# Antibody mutations against ribosomal protein eL31

The target is large ribosomal subunit protein eL31 from Aeropyrum pernix.

Target sequence: MPSEGTWVYVVNLRRVYWGRRTRRAIRAVRMVREFVRRHTKADEVVIDNELNNYIWSRSREKPPARVKIIVSIREEEPEEGGERIRKAVVRLAGRKLRPGRYKG

Starting antibody Fv, numbered sequentially along each chain: VH: QVQLQQSGPRLVRPSQTLSLTCAISGDSVSSDSAAWSWIRQSPSRGLEWLGRTYYRSDWYNDYAVSVKSRITVNPDTSRNQFTLQLNSVTPEDTALYYCARHDYDSFGYYFDYWGQGTLVTVSS VL: QSALTQPASVSGSPGQSITISCTGTSSDVGGWNYVHWYQQHPDKAPKVLLYEVSNRPSGVSSRFSGSKSGNTASLTISGLQAEDQADYHCSSYTYDSTYVFGGGTKLTVL

A model of the two together, with the target as the first chain:
Amino acid sequence: MPSEGTWVYVVNLRRVYWGRRTRRAIRAVRMVREFVRRHTKADEVVIDNELNNYIWSRSREKPPARVKIIVSIREEEPEEGGERIRKAVVRLAGRKLRPGRYKG
Amino acid sequence: QVQLQQSGPRLVRPSQTLSLTCAISGDSVSSDSAAWSWIRQSPSRGLEWLGRTYYRSDWYNDYAVSVKSRITVNPDTSRNQFTLQLNSVTPEDTALYYCARHDYDSFGYYFDYWGQGTLVTVSS
Amino acid sequence: QSALTQPASVSGSPGQSITISCTGTSSDVGGWNYVHWYQQHPDKAPKVLLYEVSNRPSGVSSRFSGSKSGNTASLTISGLQAEDQADYHCSSYTYDSTYVFGGGTKLTVL
Repeated sequence: MPSEGTWVYVVNLRRVYWGRRTRRAIRAVRMVREFVRRHTKADEVVIDNELNNYIWSRSREKPPARVKIIVSIREEEPEEGGERIRKAVVRLAGRKLRPGRYKG
Repeated sequence: QVQLQQSGPRLVRPSQTLSLTCAISGDSVSSDSAAWSWIRQSPSRGLEWLGRTYYRSDWYNDYAVSVKSRITVNPDTSRNQFTLQLNSVTPEDTALYYCARHDYDSFGYYFDYWGQGTLVTVSS
Repeated sequence: QSALTQPASVSGSPGQSITISCTGTSSDVGGWNYVHWYQQHPDKAPKVLLYEVSNRPSGVSSRFSGSKSGNTASLTISGLQAEDQADYHCSSYTYDSTYVFGGGTKLTVL
């Protein structure tokens, strides 16, 4: 992985429907977080409010089966001897934006 | 090519509701690749983002904390436009109001198209 | 008061370089790479100049560059030209999915 950059992924959330209905949105957000950690090696994952709102939609009893996300990776270097931190910031992507690596 | 055309009254009395409309051409207000915002500009506060509406399987809104209790942004899909309503205005709400598009499909996540601006004066 | 701090004005002579700062907090400028700069000429709507700190949209001159360190973003204009005389606004996304702007900087080309 380049040390910083932006990627677009589609995350399959269908497995949240295998458990209790009342916890599906919580599990969906957890699935997104774990997906990002695996694919980007991020130490910290921040979920944007728009993405969280989309997953927790009040107009639906269930989270979406798939979600397209933008993941921005930033490495914060300590100035005086601390450890480097890979921080991923995750936002909701538009539906036409194609998955892949982007400059940025 | 996307164009945003604003309309609405330019003078509003204190305590009344400020209402503005932004008509969209070249895109759809219900596009799931965009969000539609209102931004205002005054000499004392500079540019200030007020709120947005957008469609992602359903309609959502996000509003700035400073106006959240007074603002409503609504889409109108039949007329392909969106509106601003700001309740209980005071002279501090006097500003140049812009509507703007935020394109989720163009990488960058910035306001790429703006309306022409509407100067709204709040005065008795 | 604006959420992001910019100098009120800056000036330079043609051919010089100038830099405009934009200072926020760890919850906006420091926490996100979604810092954008807009150029605004008199009686016109703002136009995006730089996005995500340092990226130029198509059609923006390479004389415009951006950087960020900590909670402060910087716009640098090299080879200053008369047409660069305008207001410059920084913006940032926030943790609560809102946008904040700086107070704006008036650039005067001497």

All structures and binding effects here are computed predictions, with no experimental measurement behind them.

## CDR-L1 and the heavy-chain aromatics

Q: The starting antibody cannot be placed reliably on the target, so its contacts are unknown. What follows from light-chain N to D at position 33 and H to S at 36?

A: Predicted affinity is slightly higher, and this becomes the working design. Light-chain D33 forms a salt bridge with target R74, while S36 makes no lasting contact. The charge pairing may help, but neither mutation is tested alone.

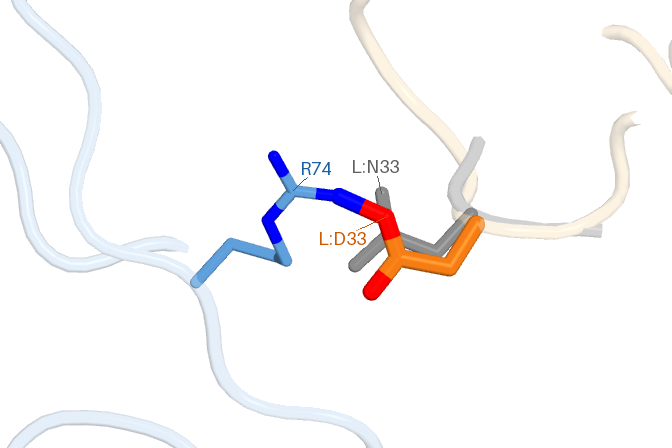
Light-chain N to D at position 33 beside target R74, with the old side chain gray, the new one orange and target residues blue. These views use one predicted model apiece and draw its polar contacts as dashes; the text goes by what most predictions agree on, which may be fewer bonds.

Q: Heavy-chain F107 rests against target T6, I70, L97 and Y102. Heavy-chain Y109 hydrogen-bonds to target D48 and touches R91. What about F to Y at position 107 with Y to E at 109?

A: Predicted affinity hardly moves, and neither is kept. Y107 loses target I70. E109 forms a salt bridge with target R91 but sits near the negative E50, so attraction and repulsion may cancel.

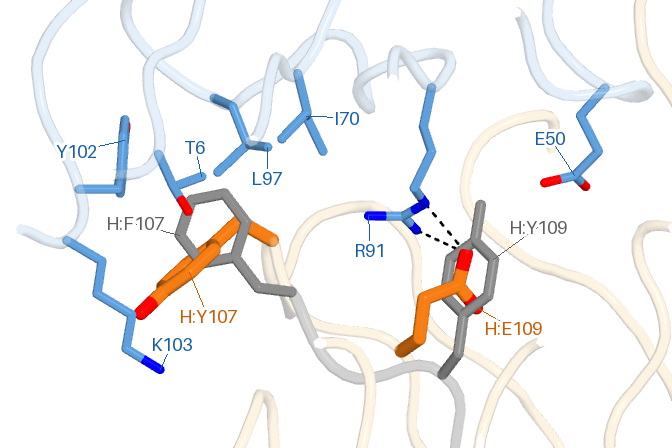
Heavy-chain F to Y at position 107 and Y to E at 109, with target E50, I70 and R91.

Q: Heavy-chain Y60 lies against target N53 and S57, hydrogen-bonding to the N53 backbone. How does Y to H at position 60 fare alongside heavy-chain Y to W at 109, the neighbor of target D48 and R91?

A: There is no clear predicted change, and the working design stands. The variant's placement is too uncertain for contacts to explain the result.

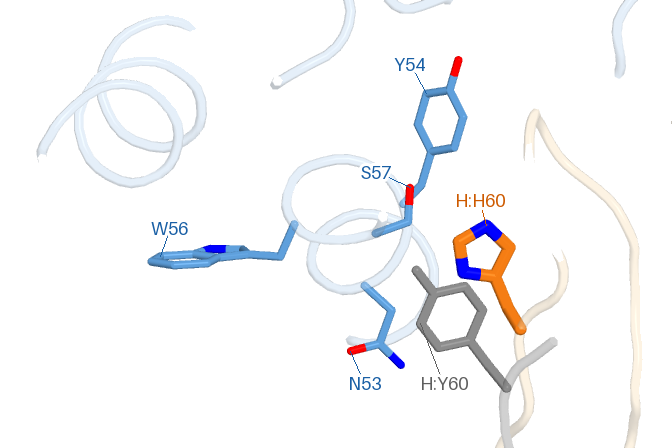
Heavy-chain Y to H at position 60, near target N53 and S57.

## The CDR-H3 tip and the light-chain loops

Q: Heavy-chain F107 occupies the patch around target I70, and light-chain D33 pairs with target R74. What happens with F to W at position 107 and D back to N at 33?

A: A slight predicted gain carries both forward. W107 keeps the patch and also reaches target V8, while N33 hydrogen-bonds to target R74. The larger ring may bury more nonpolar surface, though its share is not isolated.

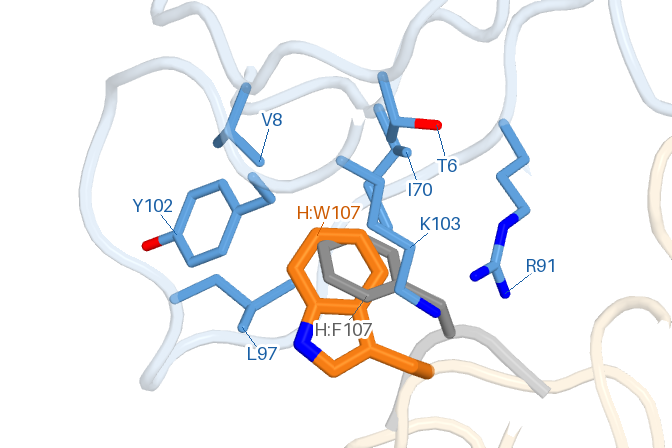
Heavy-chain F to W at position 107, among target T6, V8, I70, L97 and Y102.

Q: This round reverses both, with heavy-chain W to F at position 107 and light-chain N to D at 33. It adds heavy-chain S to E at 106, which grazes target R91, and light-chain S to T at 36 and Y to W at 99, both without stable contacts. What results?

A: Predicted affinity is slightly higher, and all five stay. F107 retains target V8, D33 only brushes target R74, and heavy-chain Y104 gains a backbone hydrogen bond with target G94. The mutated residues gain no contacts, leaving the cause unclear.

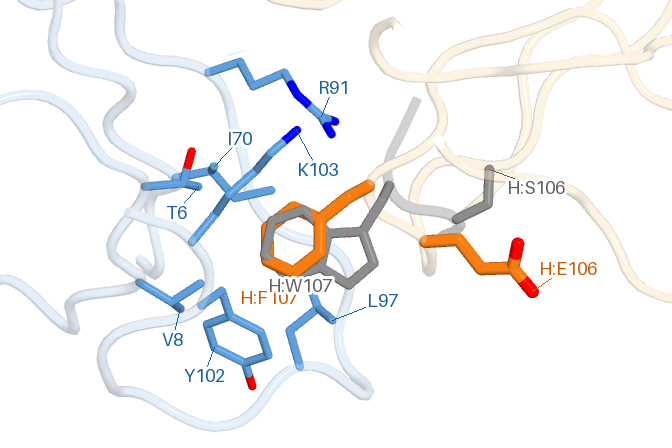
Heavy-chain W to F at position 107 and S to E at 106, with target V8, I70 and R91.

Q: Heavy-chain E106 skims target R91, and light-chain S27 has no regular partner. What do E to S at position 106 and S to D at 27 do?

A: They leave predicted affinity about level and are dropped. S106 makes a backbone hydrogen bond to target R91 without evident benefit, and D27 finds no partner.

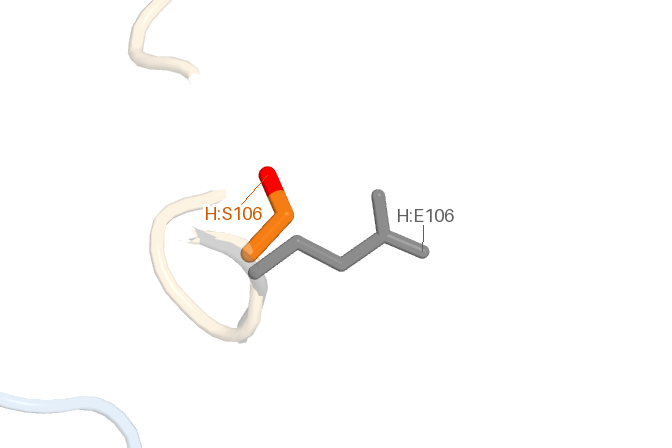
Heavy-chain E to S at position 106, with no target residue near enough to draw.

Q: Light-chain Y95 contacts target V46, K87 and V89 and hydrogen-bonds to E76. What comes of Y to W at position 95, with heavy-chain E to S at 106 near target R91 and R to K at the noncontacting 101?

A: The result is a slight predicted loss, so none is kept. W95 holds the two valines but loses target E76 and K87, suggesting that tyrosine's hydroxyl suits this partly polar surface. The heavy-chain mutations could also contribute.

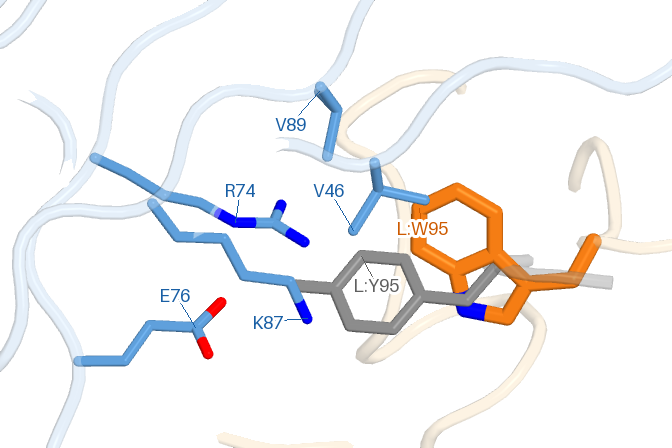
Light-chain Y to W at position 95, with target V46, E76, K87 and V89.

## CDR-L2, CDR-H2 and neighboring loops

Q: Light-chain E52 and D96 graze target K103 and N49, respectively. Heavy-chain D58 and E106 graze target S57 and R91, and heavy-chain D62 hydrogen-bonds to target N49. What follows light-chain E to Y at position 52 and D to S at 96, plus heavy-chain D to K at 58, D to N at 62 and E to S at 106?

A: Predicted affinity is plainly higher, giving a new working design. Light-chain Y52 hydrogen-bonds to target T6 and S72 and lies against K103. Heavy-chain K58 settles on target S57, and the S106 backbone bonds to target R91, although N62 loses target N49. The tyrosine's ring and hydroxyl plausibly help, but the credit belongs to the whole set.

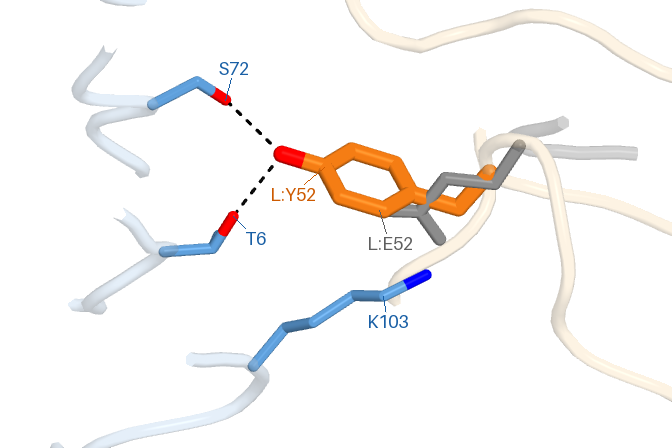
Light-chain E to Y at position 52, with target T6, S72 and K103.

Q: Light-chain W32 covers target D48, V89, V90 and R91. On the heavy chain, R52 pairs with target E50, K58 touches target S57, and D105 hydrogen-bonds to the target backbone at R95 and K96. What about light-chain W to E at position 32, with heavy-chain R to K at 52, K to H at 58 and D to T at 105?

A: The predicted loss is large, and the set is discarded. No dependable placement remains. Swapping a broad ring for a negative charge near target D48 may be costly, as may disturbing D105's bonds, but these effects cannot be separated.

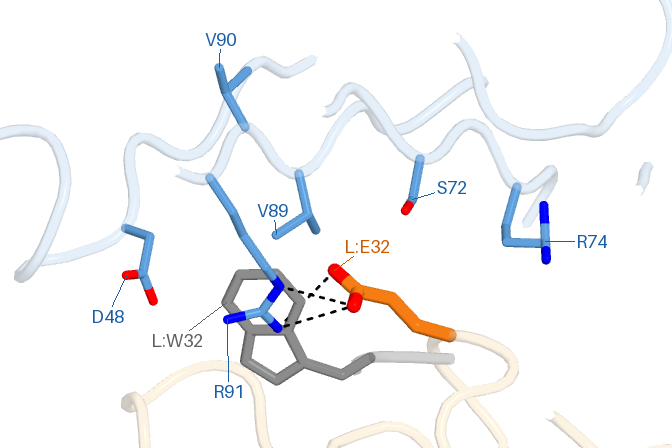
Light-chain W to E at position 32, with target D48, V89, V90 and R91.

Q: Heavy-chain R56 leans on target Y54 and L92, while heavy-chain N62 lacks a stable contact. How do R to Y at position 56 and N to D at 62 fare?

A: Predicted affinity is slightly lower, and both are set aside. Y56 adds contact with target R95 and a hydrogen bond to the A93 backbone, while light-chain Y52 stops packing against target T6. The contacts offer no clear explanation.

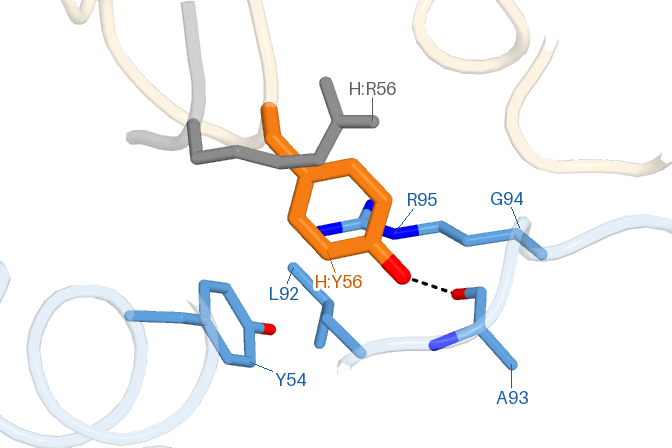
Heavy-chain R to Y at position 56, with target Y54, L92, A93 and R95.

## Aromatic contacts across both chains

Q: Heavy-chain Y54, Y60 and F107 touch target E50, S57 and the I70 patch, respectively. Light-chain Y95 meets target V46 and K87. What happens with heavy-chain Y to R at position 54, Y to L at 60 and F to V at 107, plus light-chain Y to Q at 95?

A: Predicted affinity is lower, so the working design stays. R54 forms a salt bridge with target E50, and V107 keeps its patch. However, L60 scarcely reaches target S57, and Q95 trades its contacts for a backbone bond to target N49. Removing four rings together probably costs too much packing.

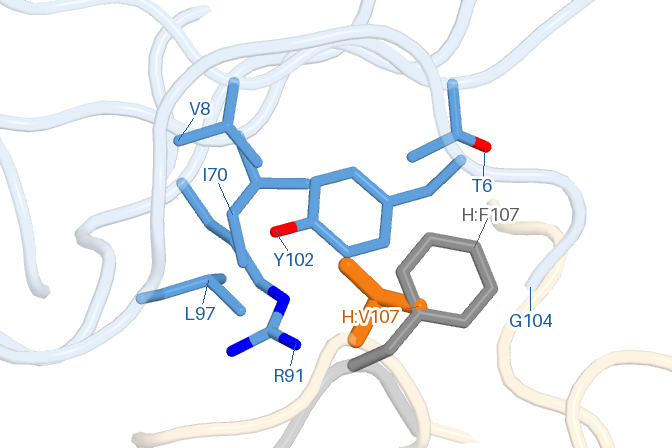
Heavy-chain F to V at position 107, with target T6, I70, Y102 and G104.

Q: Heavy-chain F107 touches target T6, I70 and Y102. What does F to Y at position 107 do, together with heavy-chain N to D at the noncontacting 62?

A: Predicted affinity is essentially unchanged, and neither is adopted. Y107 keeps target I70 and Y102 but loses T6. As before, the hydroxyl appears to add nothing.

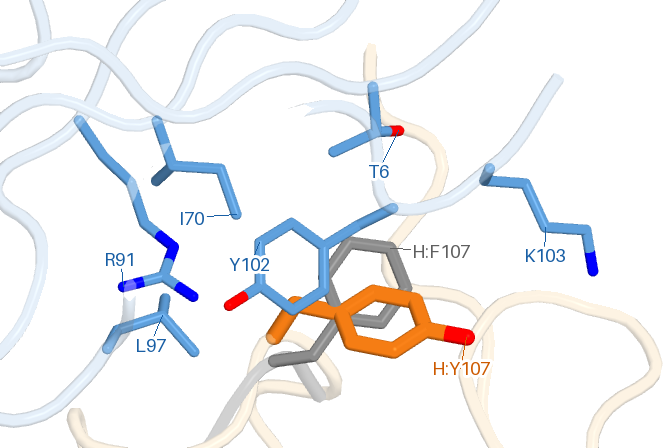
Heavy-chain F to Y at position 107, with target T6, I70 and Y102.

## CDR-H2 and the target helix

Q: Heavy-chain S57 brushes target Y54, and heavy-chain Y109 now bonds to target E50 while touching R91. What follows S to E at position 57 and Y to W at 109, with three mutations at noncontacting sites: heavy-chain N to D at 62 and H to E at 102, and light-chain R to K at 56?

A: All five enter the working design with a slight predicted gain. E57 lies against target S57 and R58, and W109 stays on target R91. Heavy-chain Y54 gains a hydrogen bond to target N53, and heavy-chain R56 replaces R52 in the salt bridge with target E50. A closer fit along the helix may be responsible.

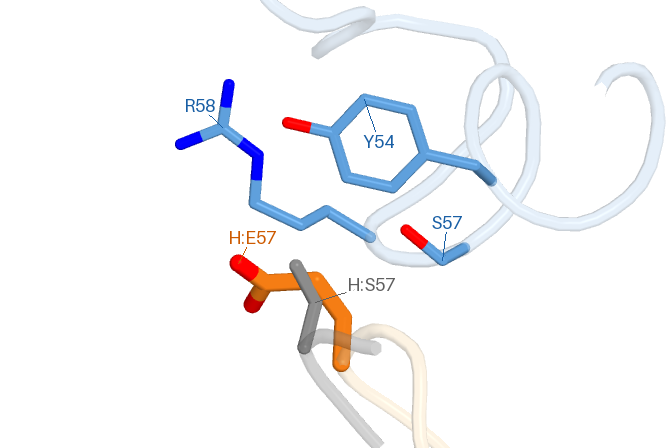
Heavy-chain S to E at position 57, with target Y54, S57 and R58.

Q: Heavy-chain E57 touches target S57 and R58. What does E back to S at position 57 do alone?

A: It makes little predicted difference, and E57 stays. The serine hydrogen-bonds to target S57, while heavy-chain K58 loses its hold there. Glutamate alone therefore seems unlikely to explain the previous round.

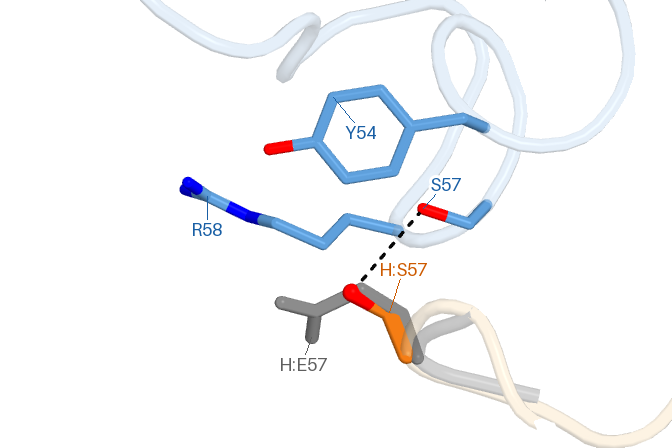
Heavy-chain E to S at position 57, with target Y54, S57 and R58.

Q: Heavy-chain K58 rests on target S57 and hydrogen-bonds to its backbone. What about K to Q at position 58?

A: Predicted affinity holds steady, and K58 remains. Glutamine preserves the hydrogen bond, suggesting that positive charge is unnecessary here.

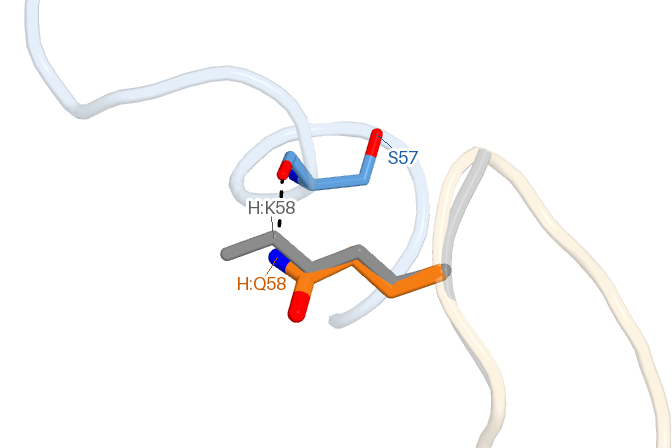
Heavy-chain K to Q at position 58, beside target S57.

## The whole interface

The best design comes from the round that brings in heavy-chain E57 and W109 together: VH: QVQLQQSGPRLVRPSQTLSLTCAISGDSVSSDSAAWSWIRQSPSRGLEWLGRTYYREKWYNDYAVSVKSRITVNPDTSRNQFTLQLNSVTPEDTALYYCAREDYDSFGWYFDYWGQGTLVTVSS VL: QSALTQPASVSGSPGQSITISCTGTSSDVGGWDYVTWYQQHPDKAPKVLLYYVSNKPSGVSSRFSGSKSGNTASLTISGLQAEDQADYHCSSYTYSSTWVFGGGTKLTVL

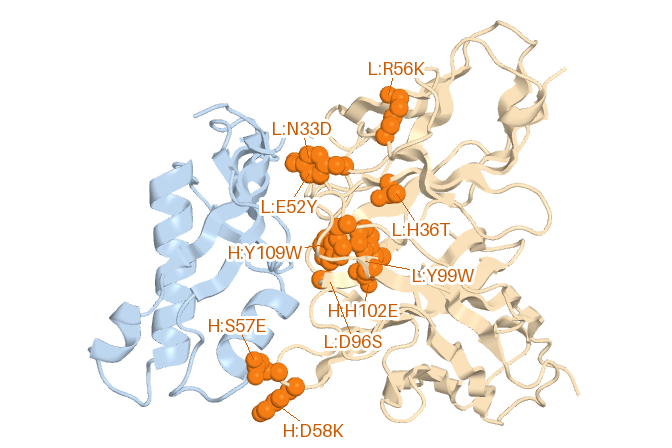
The final complex, with the target pale blue, the antibody pale orange and side chains that differ from the start as orange spheres.

Its predicted affinity is far higher than the starting antibody's, and its interface is modelled with moderate confidence. Most mutations come in groups, so individual preferences remain inferences.

The predictions favor aromatic side chains over the target's strands: light-chain W32 and Y95 around target V89, light-chain Y52 at target T6, and heavy-chain Y104 and W109 at target R91. Heavy-chain position 107 accepts F, Y or W beside target Y102.

Around these rings, they favor polar partners: heavy-chain D105 for the target backbone at R95 and K96, heavy-chain D32 for target R95, and an arginine for target E50. Heavy-chain Y54 and Y60 hydrogen-bond to target N53, while heavy-chain positions 57 and 58 tolerate the polar alternatives tried.

The predictions argue against removing several rings at once, and most strongly against the combination that makes light-chain position 32 acidic while replacing heavy-chain D105. An extra salt bridge or hydrogen bond does not by itself ensure a predicted gain.